# Antibody mutations at the surface of a DUF4318 protein

The target was a DUF4318 domain-containing protein from Bacilli: MSKIVDSLKKMIKNSFYIELSTLNYPSDIEVADRIIDYAKGNNCKLILKTQTMPIKFELENELYSATLQMGRGSYYILCTKE

The starting antibody Fv, numbered sequentially along each chain, was: VH: EVQLVESGGGLVQPGRSLTLSCGASGFKFLALEDHWVRQAPGKGLEWVSGIRFSGRHKGYADSVKGRFIISRDNAKNSLYLHMRSLTAEDTALYYCAKTYLGFNIYDQALDYWGQGTLVTVSS VL: QSVLTQPPSVSAAPGQKVAISCSGSTSNIEDNGVSWYQQFPGTAPKLLLYDNNKRPSGIPDRFSGSKSGTSATLGITGLQTGDEAVYFCSTWVLRSEIGLFGGGTKLTVL

Backbone model:
Amino acid sequence: MSKIVDSLKKMIKNSFYIELSTLNYPSDIEVADRIIDYAKGNNCKLILKTQTMPIKFELENELYSATLQMGRGSYYILCTKE
Amino acid sequence: EVQLVESGGGLVQPGRSLTLSCGASGFKFLALEDHWVRQAPGKGLEWVSGIRFSGRHKGYADSVKGRFIISRDNAKNSLYLHMRSLTAEDTALYYCAKTYLGFNIYDQALDYWGQGTLVTVSS
Amino acid sequence: QSVLTQPPSVSAAPGQKVAISCSGSTSNIEDNGVSWYQQFPGTAPKLLLYDNNKRPSGIPDRFSGSKSGTSATLGITGLQTGDEAVYFCSTWVLRSEIGLFGGGTKLTVL
């Protein structure tokens, strides 16, 4: 049984961003879907709270708010813990 | 007042194609995921395919992979299942179902179901 | 043959309780949330429980769920004749992005 191994904590960040690698302005649903991809890639529990910006969501039971930022050559989703 | 209505079922010969549609009305928000689930006469439920609300991610049961294509049109709030190379094993009542509860991506509960549309594949 | 294994049938008298099991594997039941569906003859399935033990609005608390390892259980207390139906367990395998259903358990209330 791997009970000892399954007690490893997941890292919960105060803020993070997701690079969209595009100059096309994303729809609110595309932003929400990219947050889903982030959670799946990090094996995090995700609960979406809204479908319009700012996207609100819980990641590992912590509430975040997502906004768009334009960076060099790409849009970014900035996710900030509330 | 909320409704899911499947259509497009019927009798078709083996090897033919058929497109199923599911129209949704009365819902305030887009479902996180849309799904097709089928039930052969007298048998249990079989998940067929699913699609996330942006349309970017699609899944298929092994039994239909390569033959069926799921799609959606968010402007029309419509879900489709394009079925090719049908066989007798595809005979079933096809339900559309939607995931609205909690938006928990690890727990894909199907909380809204249509009435189903019957597909019969017979020569 | 279903990947998730349920007994084909169970029965009990009105007012009694039953448990319906659903056996799977680490990759499905253990690692993912389990949901349960109720289906009456000639009708679409209805969501009964999700995320192992949560009830949607309108589902009475005599329906309960639990999970231990690779096995999940639907519990029904205070059985009523109106509970006669087929019950399906289900899970979404996130890694594979596929849905699974058990073969269904027919409940008879005698």

All structures and binding outcomes here were computed predictions, not measurements.

## The acidic helix and the neighbouring strand

The first variant combined heavy-chain p.Arg52Glu and p.Phe103Ile. In CDR-H2, Arg52 had formed salt bridges with target Asp33 and Asp37 and rested against Ile36, close to the like-charged Lys40. In CDR-H3, Phe103 had leaned on target Leu48. The pair was predicted to diminish binding greatly, and the starting design remained the baseline. The variant could not be placed reliably on the target. Glutamate facing aspartates suggested charge repulsion, although the loss of the phenylalanine may have contributed.

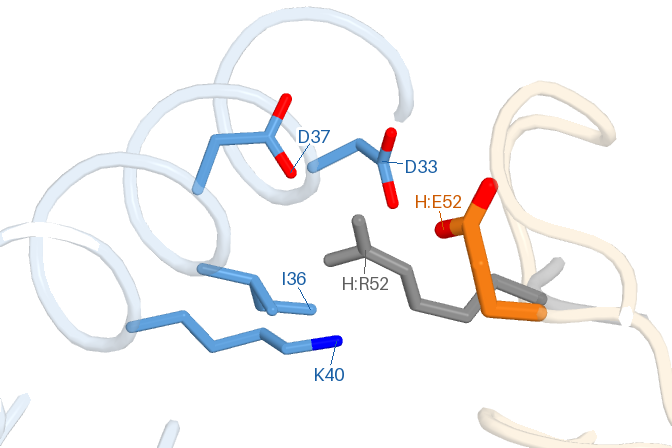
Heavy-chain p.Arg52Glu laid onto the earlier pose, with the old side chain gray, the new one orange and target Asp33, Ile36, Asp37 and Lys40 blue. Here and below, any dashes link polar atoms that lie close in one sampled model; some don't hold up in repeat predictions, and the text doesn't count them.

Next, heavy-chain p.Phe29Glu in CDR-H1 and p.Phe103Leu replaced rings that had rested on target Gln51 and Leu48, respectively. The modelled interface improved, making this the baseline. Glu29 only grazed target Gln51, and Leu103 brushed target Leu46 and Ile47, while heavy-chain Asn104 gained contact with target Lys45. These light contacts did not readily explain the gain.

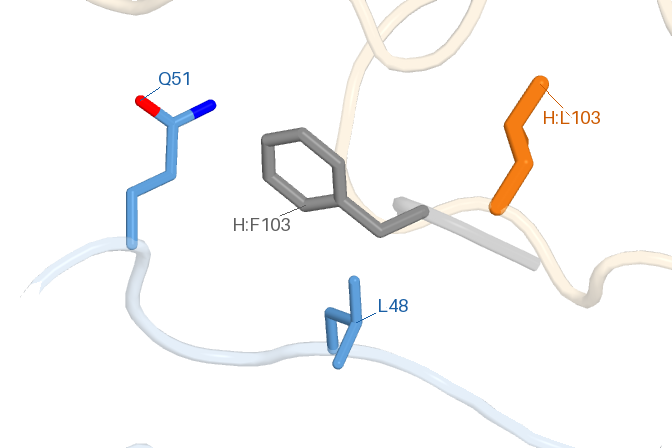
Heavy-chain p.Phe103Leu with target Leu48 and Gln51.

Heavy-chain p.Leu101Trp and p.Asn104Asp came with light-chain p.Ser96Arg. Leu101 had touched target Leu48 and Gln51, Asn104 had touched target Lys45, and Ser96 had no lasting contact. This variant was expected to be a stronger binder and was carried forward. Trp101 spanned target Leu48 through Gln51, while Asp104 stayed against target Lys45 and hydrogen-bonded to the Leu46 backbone. Arg96 found no steady partner, and heavy-chain Tyr106 lost its hold on target Cys44. The broad indole and an acid beside a lysine could both have helped.

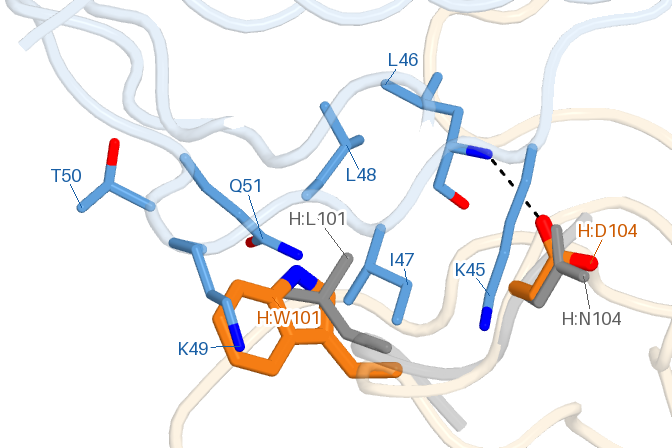
Heavy-chain p.Leu101Trp and p.Asn104Asp with target Lys45 through Gln51.

## The target's Cys44 loop and the antibody's CDR-H2

Heavy-chain p.Leu30Met and p.Tyr106Gln followed. Leu30 had contacted target Ile29 and made a backbone hydrogen bond to Gln51, and Tyr106 had lain against target Asn43 and Lys45. The modelled interaction became much weaker. Met30 preserved the leucine's contacts, but Gln106 traded packing for a hydrogen bond to the target Cys44 backbone. Heavy-chain Leu32 and His57 also lost packing against the helix. The new bond may have been poor compensation for an aromatic surface.

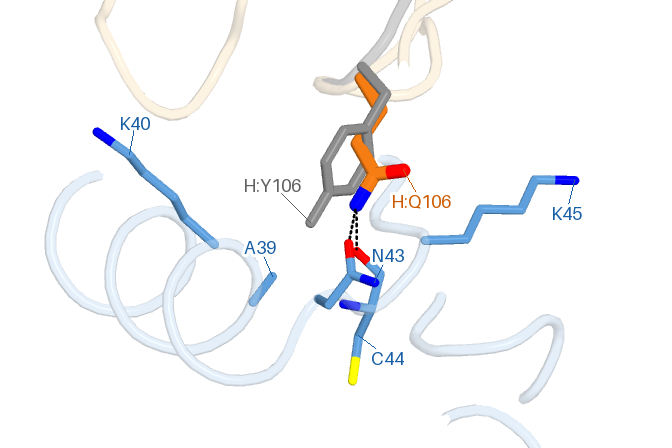
Heavy-chain p.Tyr106Gln with target Asn43, Cys44 and Lys45.

Another variant carried heavy-chain p.Glu33Gln, p.Arg56Lys and p.Tyr106Phe. Glu33 had no stable contact, Arg56 had formed salt bridges with target Asp33 and Asp37 near Arg34, and Tyr106 had met target Asn43 and Lys45. The modelled interface deteriorated. Lys56 paired with target Glu30 instead, and Phe106 merely skimmed the loop. Heavy-chain His57 gained a hydrogen bond to target Asp33, while heavy-chain Asp104 lost its own to target Leu46. Lysine kept the charge but perhaps could not span the aspartates as arginine's broad guanidinium had.

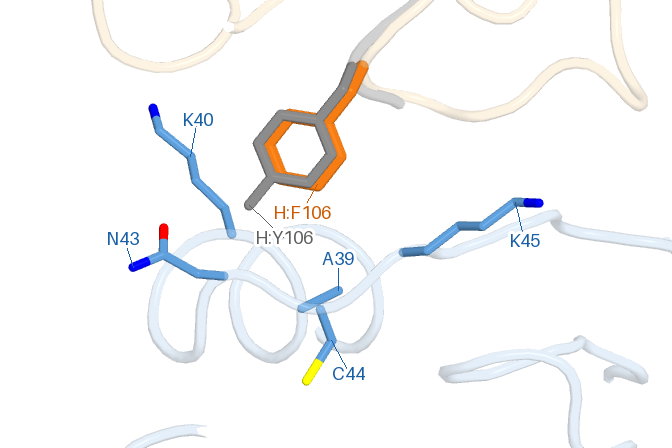
Heavy-chain p.Tyr106Phe with target Asn43, Cys44 and Lys45.

Heavy-chain p.Arg52Thr and p.Arg56Ser put small polar residues in place of the arginines paired with target Asp33 and Asp37. A far weaker binder was expected, so the baseline stood. No dependable binding arrangement emerged. Since no acid had been added, losing the arginines' charge and reach seemed sufficient to unsettle the complex.

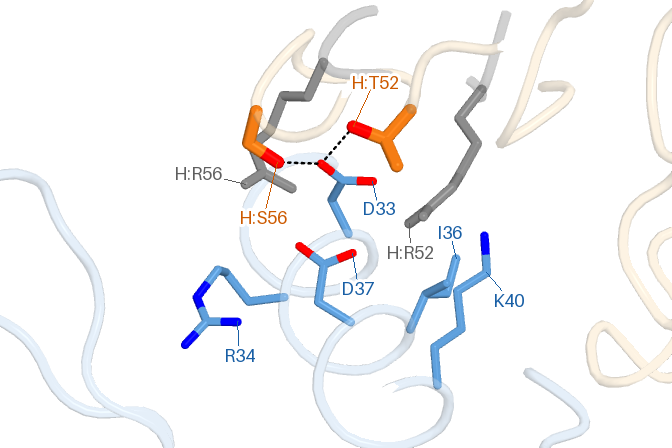
Heavy-chain p.Arg52Thr and p.Arg56Ser with target Asp33, Arg34 and Asp37.

Heavy-chain p.Glu33Gln and p.Tyr106Phe then returned alongside heavy-chain p.Leu103Phe and light-chain p.Glu30Gly. Neither glutamate had held a steady contact, Leu103 had brushed target Leu46 and Ile47, and Tyr106 had covered target Asn43 and Lys45. This combination was predicted to boost binding and became the baseline. Phe106 settled against target Asn43 and Cys44, Phe103 remained marginal, and Gln33 and Gly30 had no lasting partners. Heavy-chain Leu32 and Trp101 lost some packing, so the contacts left the gain unexplained. The result did cast suspicion on heavy-chain p.Arg56Lys, whose earlier companions were both tolerated here.

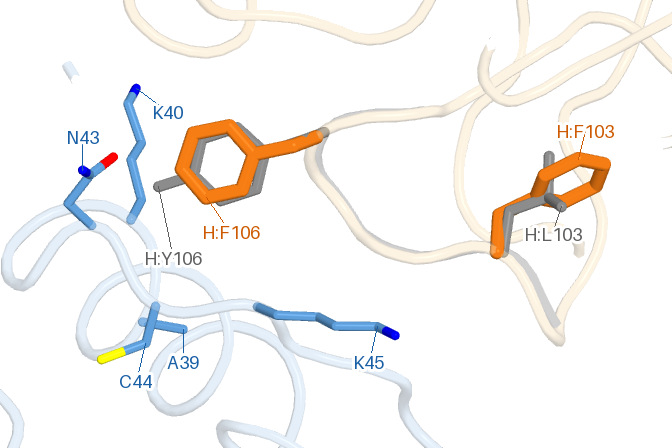
Heavy-chain p.Tyr106Phe and p.Leu103Phe with target Asn43, Cys44 and Lys45.

Heavy-chain p.Phe53Pro, p.Phe103Tyr and p.Phe106Ser were tried together. Phe53 had nestled against target Ile29, Ala32 and Ile36, Phe103 had grazed the strand, and Phe106 had met target Asn43 and Cys44. The modelled interaction grew weaker. Pro53 retained only target Ile29, Tyr103 stayed peripheral, and Ser106 lost steady contact. Hydrogen bonds from heavy-chain Asp104 and light-chain Leu94 also vanished. Removing aromatic cover from both helix and loop was a plausible cause.

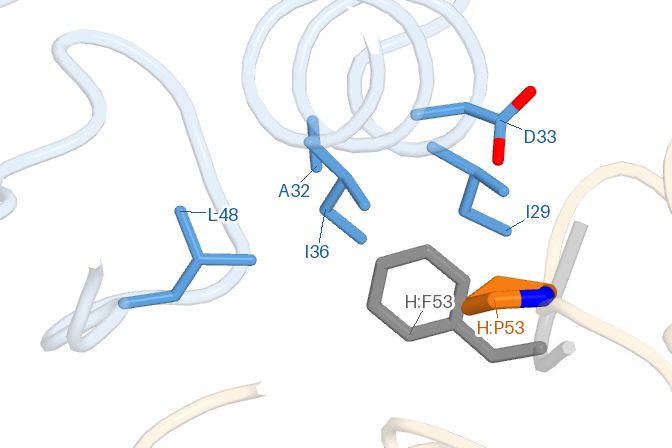
Heavy-chain p.Phe53Pro with target Ile29, Ala32 and Ile36.

## CDR-H3 along the strand edge

The next variant held heavy-chain p.Glu29Leu, p.Trp101Asn, p.Gly102Leu and p.Ile105Phe. Glu29 had grazed target Gln51, Trp101 had covered target Leu48 and Gln51, and Gly102 had skimmed the strand. Ile105 had sat among target Ile36, Ala39 and Leu46, bonding backbone to backbone with the leucine. These mutations were predicted to diminish binding and were dropped. Leu29 packed against target Gln51, but Asn101 and Leu102 had no stable contacts, and Phe105 kept only target Ile36. The ring may have fitted poorly between helix and strand, although losing the indole could have mattered as much.

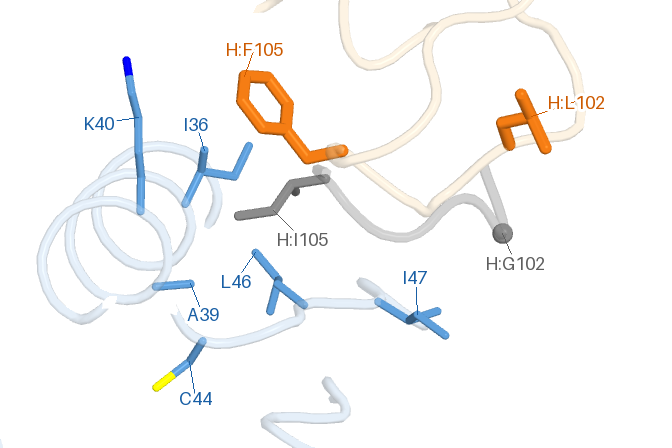
Heavy-chain p.Ile105Phe and p.Gly102Leu with target Ile36, Ala39, Leu46 and Ile47.

Heavy-chain p.Asp104Trp was paired with light-chain p.Arg95Gln in CDR-L3. Asp104 had touched target Lys45 and hydrogen-bonded to the Leu46 backbone, whereas Arg95 had scarcely reached target Lys40. The modelled interface deteriorated sharply. Trp104 lay against target Leu46 and Ile47 without that bond, Gln95 made only faint contacts, and heavy-chain Ile105 slipped off target Ala39. The strand edge seemed to prefer a small polar partner to added bulk.

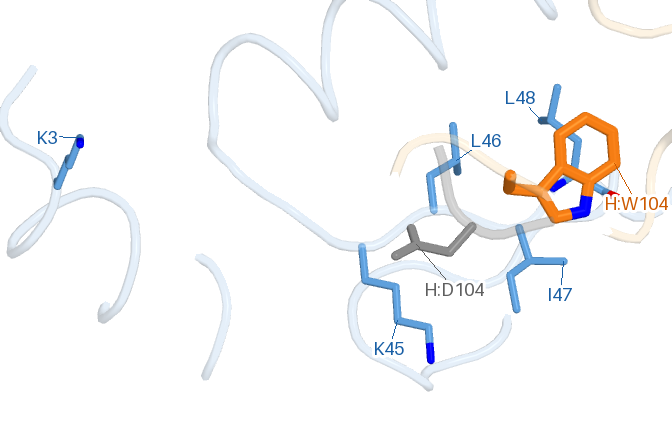
Heavy-chain p.Asp104Trp with target Lys45, Leu46 and Ile47.

Heavy-chain p.Gly102Leu reappeared with heavy-chain p.Phe106Met. Gly102 had lightly touched target Ile47 and Leu48, and Phe106 had rested on target Asn43 and Cys44. The result was expected to be a weaker binder. Leu102 again found no steady partner, and Met106 retained only target Cys44. Heavy-chain Ile105 lost target Ala39, and light-chain Leu94 lost its backbone hydrogen bond to target Lys40. Either reduced backbone freedom or the missing ring might have shifted CDR-H3.

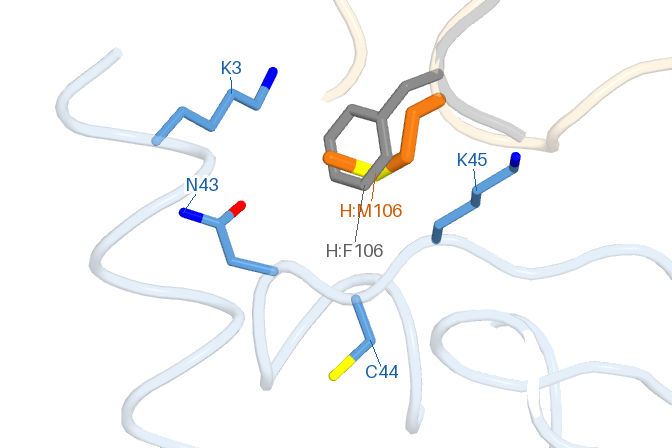
Heavy-chain p.Phe106Met with target Asn43, Cys44 and Lys45.

Heavy-chain p.Arg52Pro and p.Phe106Leu changed an arginine bridging target Asp33 and Asp37 and the ring lying on target Asn43 and Cys44. The modelled interaction got far weaker. Pro52 had no lasting contact, Leu106 reached only target Cys44, and light-chain Leu94 again lost its hydrogen bond. The missing salt bridges were the likeliest cause, consistent with the other replacements of heavy-chain Arg52.

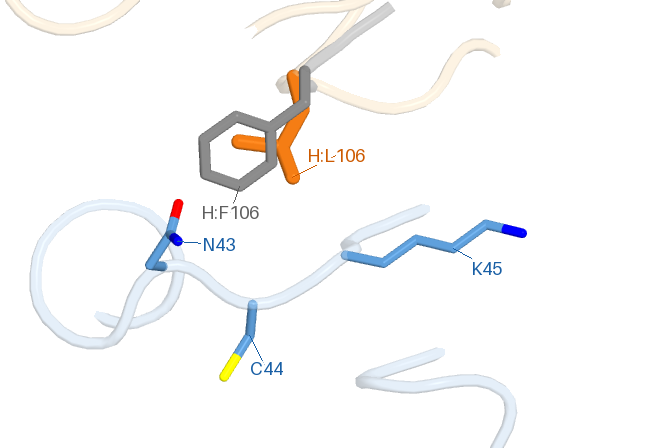
Heavy-chain p.Phe106Leu with target Asn43, Cys44 and Lys45.

Heavy-chain p.Leu30Ile and p.Asp104Pro were combined with light-chain p.Arg95Val. Leu30 had engaged target Ile29 and Gln51, Asp104 had engaged target Lys45 and Leu46, and Arg95 had brushed target Lys40. Binding was predicted to diminish steeply. Ile30 kept its backbone bond but lost target Ile29, and Val95 remained marginal. Pro104 touched target Lys45 and Ile47, but its side chain could not hydrogen-bond to the strand. These losses apparently outweighed a new salt bridge from light-chain Asp51 to target Lys45, which also came near the like-charged light-chain Lys54.

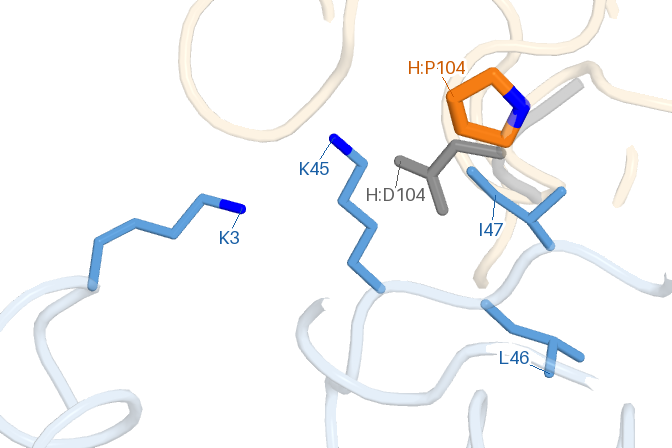
Heavy-chain p.Asp104Pro with target Lys45, Leu46 and Ile47.

## The surface around target Ile29, Leu48 and Gln51

Heavy-chain p.Glu29Phe, a return to the starting residue, came with light-chain p.Trp92Tyr. Glu29 had only grazed target Gln51, and Trp92 had no consistent contact. The modelled interaction became stronger, and both mutations entered the baseline. Phe29 lay against target Gln51, and heavy-chain Trp101 regained target Lys49 and Thr50. Fuller aromatic cover of this loop probably helped, although Tyr92, still without a steady contact, could have acted indirectly.

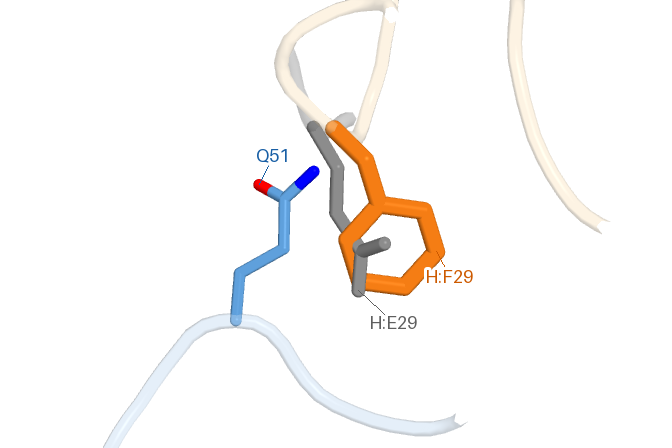
Heavy-chain p.Glu29Phe with target Gln51.

Heavy-chain p.Leu30Glu, p.Phe53Trp, p.Ser54Asp and p.Phe103Val came next. Leu30 had met target Ile29 and Gln51, while Phe53 had covered target Ile29, Ala32, Asp33, Ile36 and Leu48. Ser54 had hydrogen-bonded to target Asp33, and Phe103 had skimmed the strand. This variant was expected to be a much weaker binder. Its placement was too uncertain to assign contacts. Acids beside target Asp33 and the nonpolar Ile29, or crowding by the larger ring, were possible explanations.

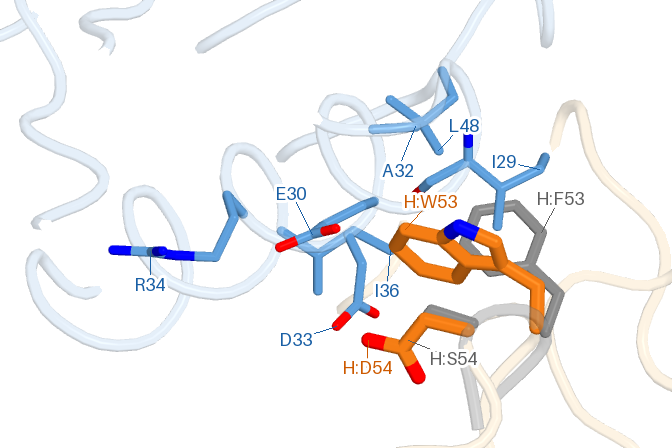
Heavy-chain p.Phe53Trp and p.Ser54Asp laid onto the earlier pose, with target Ile29, Ala32, Asp33 and Ile36.

Heavy-chain p.Gly102Tyr and light-chain p.Arg95Ser altered residues that had just reached target Ile47 and Lys40, respectively. The modelled interface deteriorated, leaving the baseline unchanged. Tyr102 brushed target Ile47 and Leu48, and Ser95 still grazed target Lys40, so the contacts offered little explanation. The glycine may have permitted a loop shape that larger residues disfavored, but it was never changed alone.

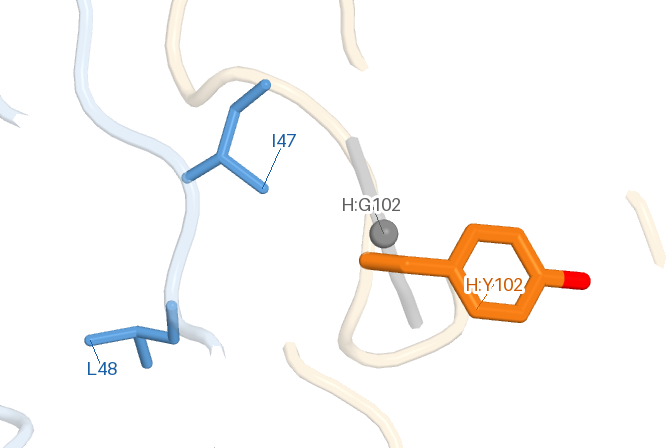
Heavy-chain p.Gly102Tyr with target Ile47 and Leu48.

## The whole interface

The best design was the baseline established by heavy-chain p.Glu29Phe and light-chain p.Trp92Tyr, and it was expected to be a far stronger binder than the starting antibody. It differed from the start by heavy-chain p.Glu33Gln, p.Leu101Trp, p.Asn104Asp and p.Tyr106Phe, and by light-chain p.Glu30Gly, p.Trp92Tyr and p.Ser96Arg.

Its sequence was: VH: EVQLVESGGGLVQPGRSLTLSCGASGFKFLALQDHWVRQAPGKGLEWVSGIRFSGRHKGYADSVKGRFIISRDNAKNSLYLHMRSLTAEDTALYYCAKTYWGFDIFDQALDYWGQGTLVTVSS VL: QSVLTQPPSVSAAPGQKVAISCSGSTSNIGDNGVSWYQQFPGTAPKLLLYDNNKRPSGIPDRFSGSKSGTSATLGITGLQTGDEAVYFCSTYVLRREIGLFGGGTKLTVL

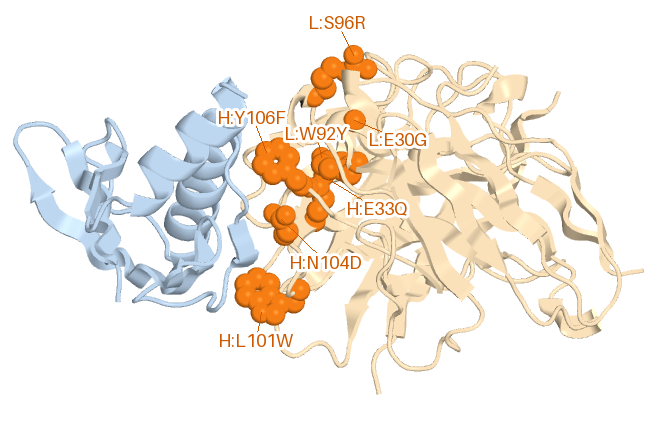
The whole final complex, with the target pale blue, the antibody pale orange and side chains differing from the start as orange spheres.

On the helix, the predictions favored heavy-chain Arg52 and Arg56, supported by hydrogen bonds from Ser54 and His57, opposite target Asp33 and Asp37. Nonpolar heavy-chain Leu30 and Phe53 covered the adjacent hydrophobic patch, while light-chain Leu94 and the acidic Glu97 held target Lys40.

Along the strand, they favored the small, polar heavy-chain Asp104 and the branched, aliphatic Ile105, both bonded to the target Leu46 backbone. Aromatic rings suited either end: heavy-chain Phe29 and Trp101 near target Gln51, and heavy-chain Phe106 on target Asn43 and Cys44.

Because mutations always came in groups, these preferences remained inferences. The predictions argued against removing the CDR-H2 arginines, placing acids beside the target's aspartates, adding bulk at heavy-chain positions 102, 104 or 105, and giving up the rings at heavy-chain positions 53, 101 or 106.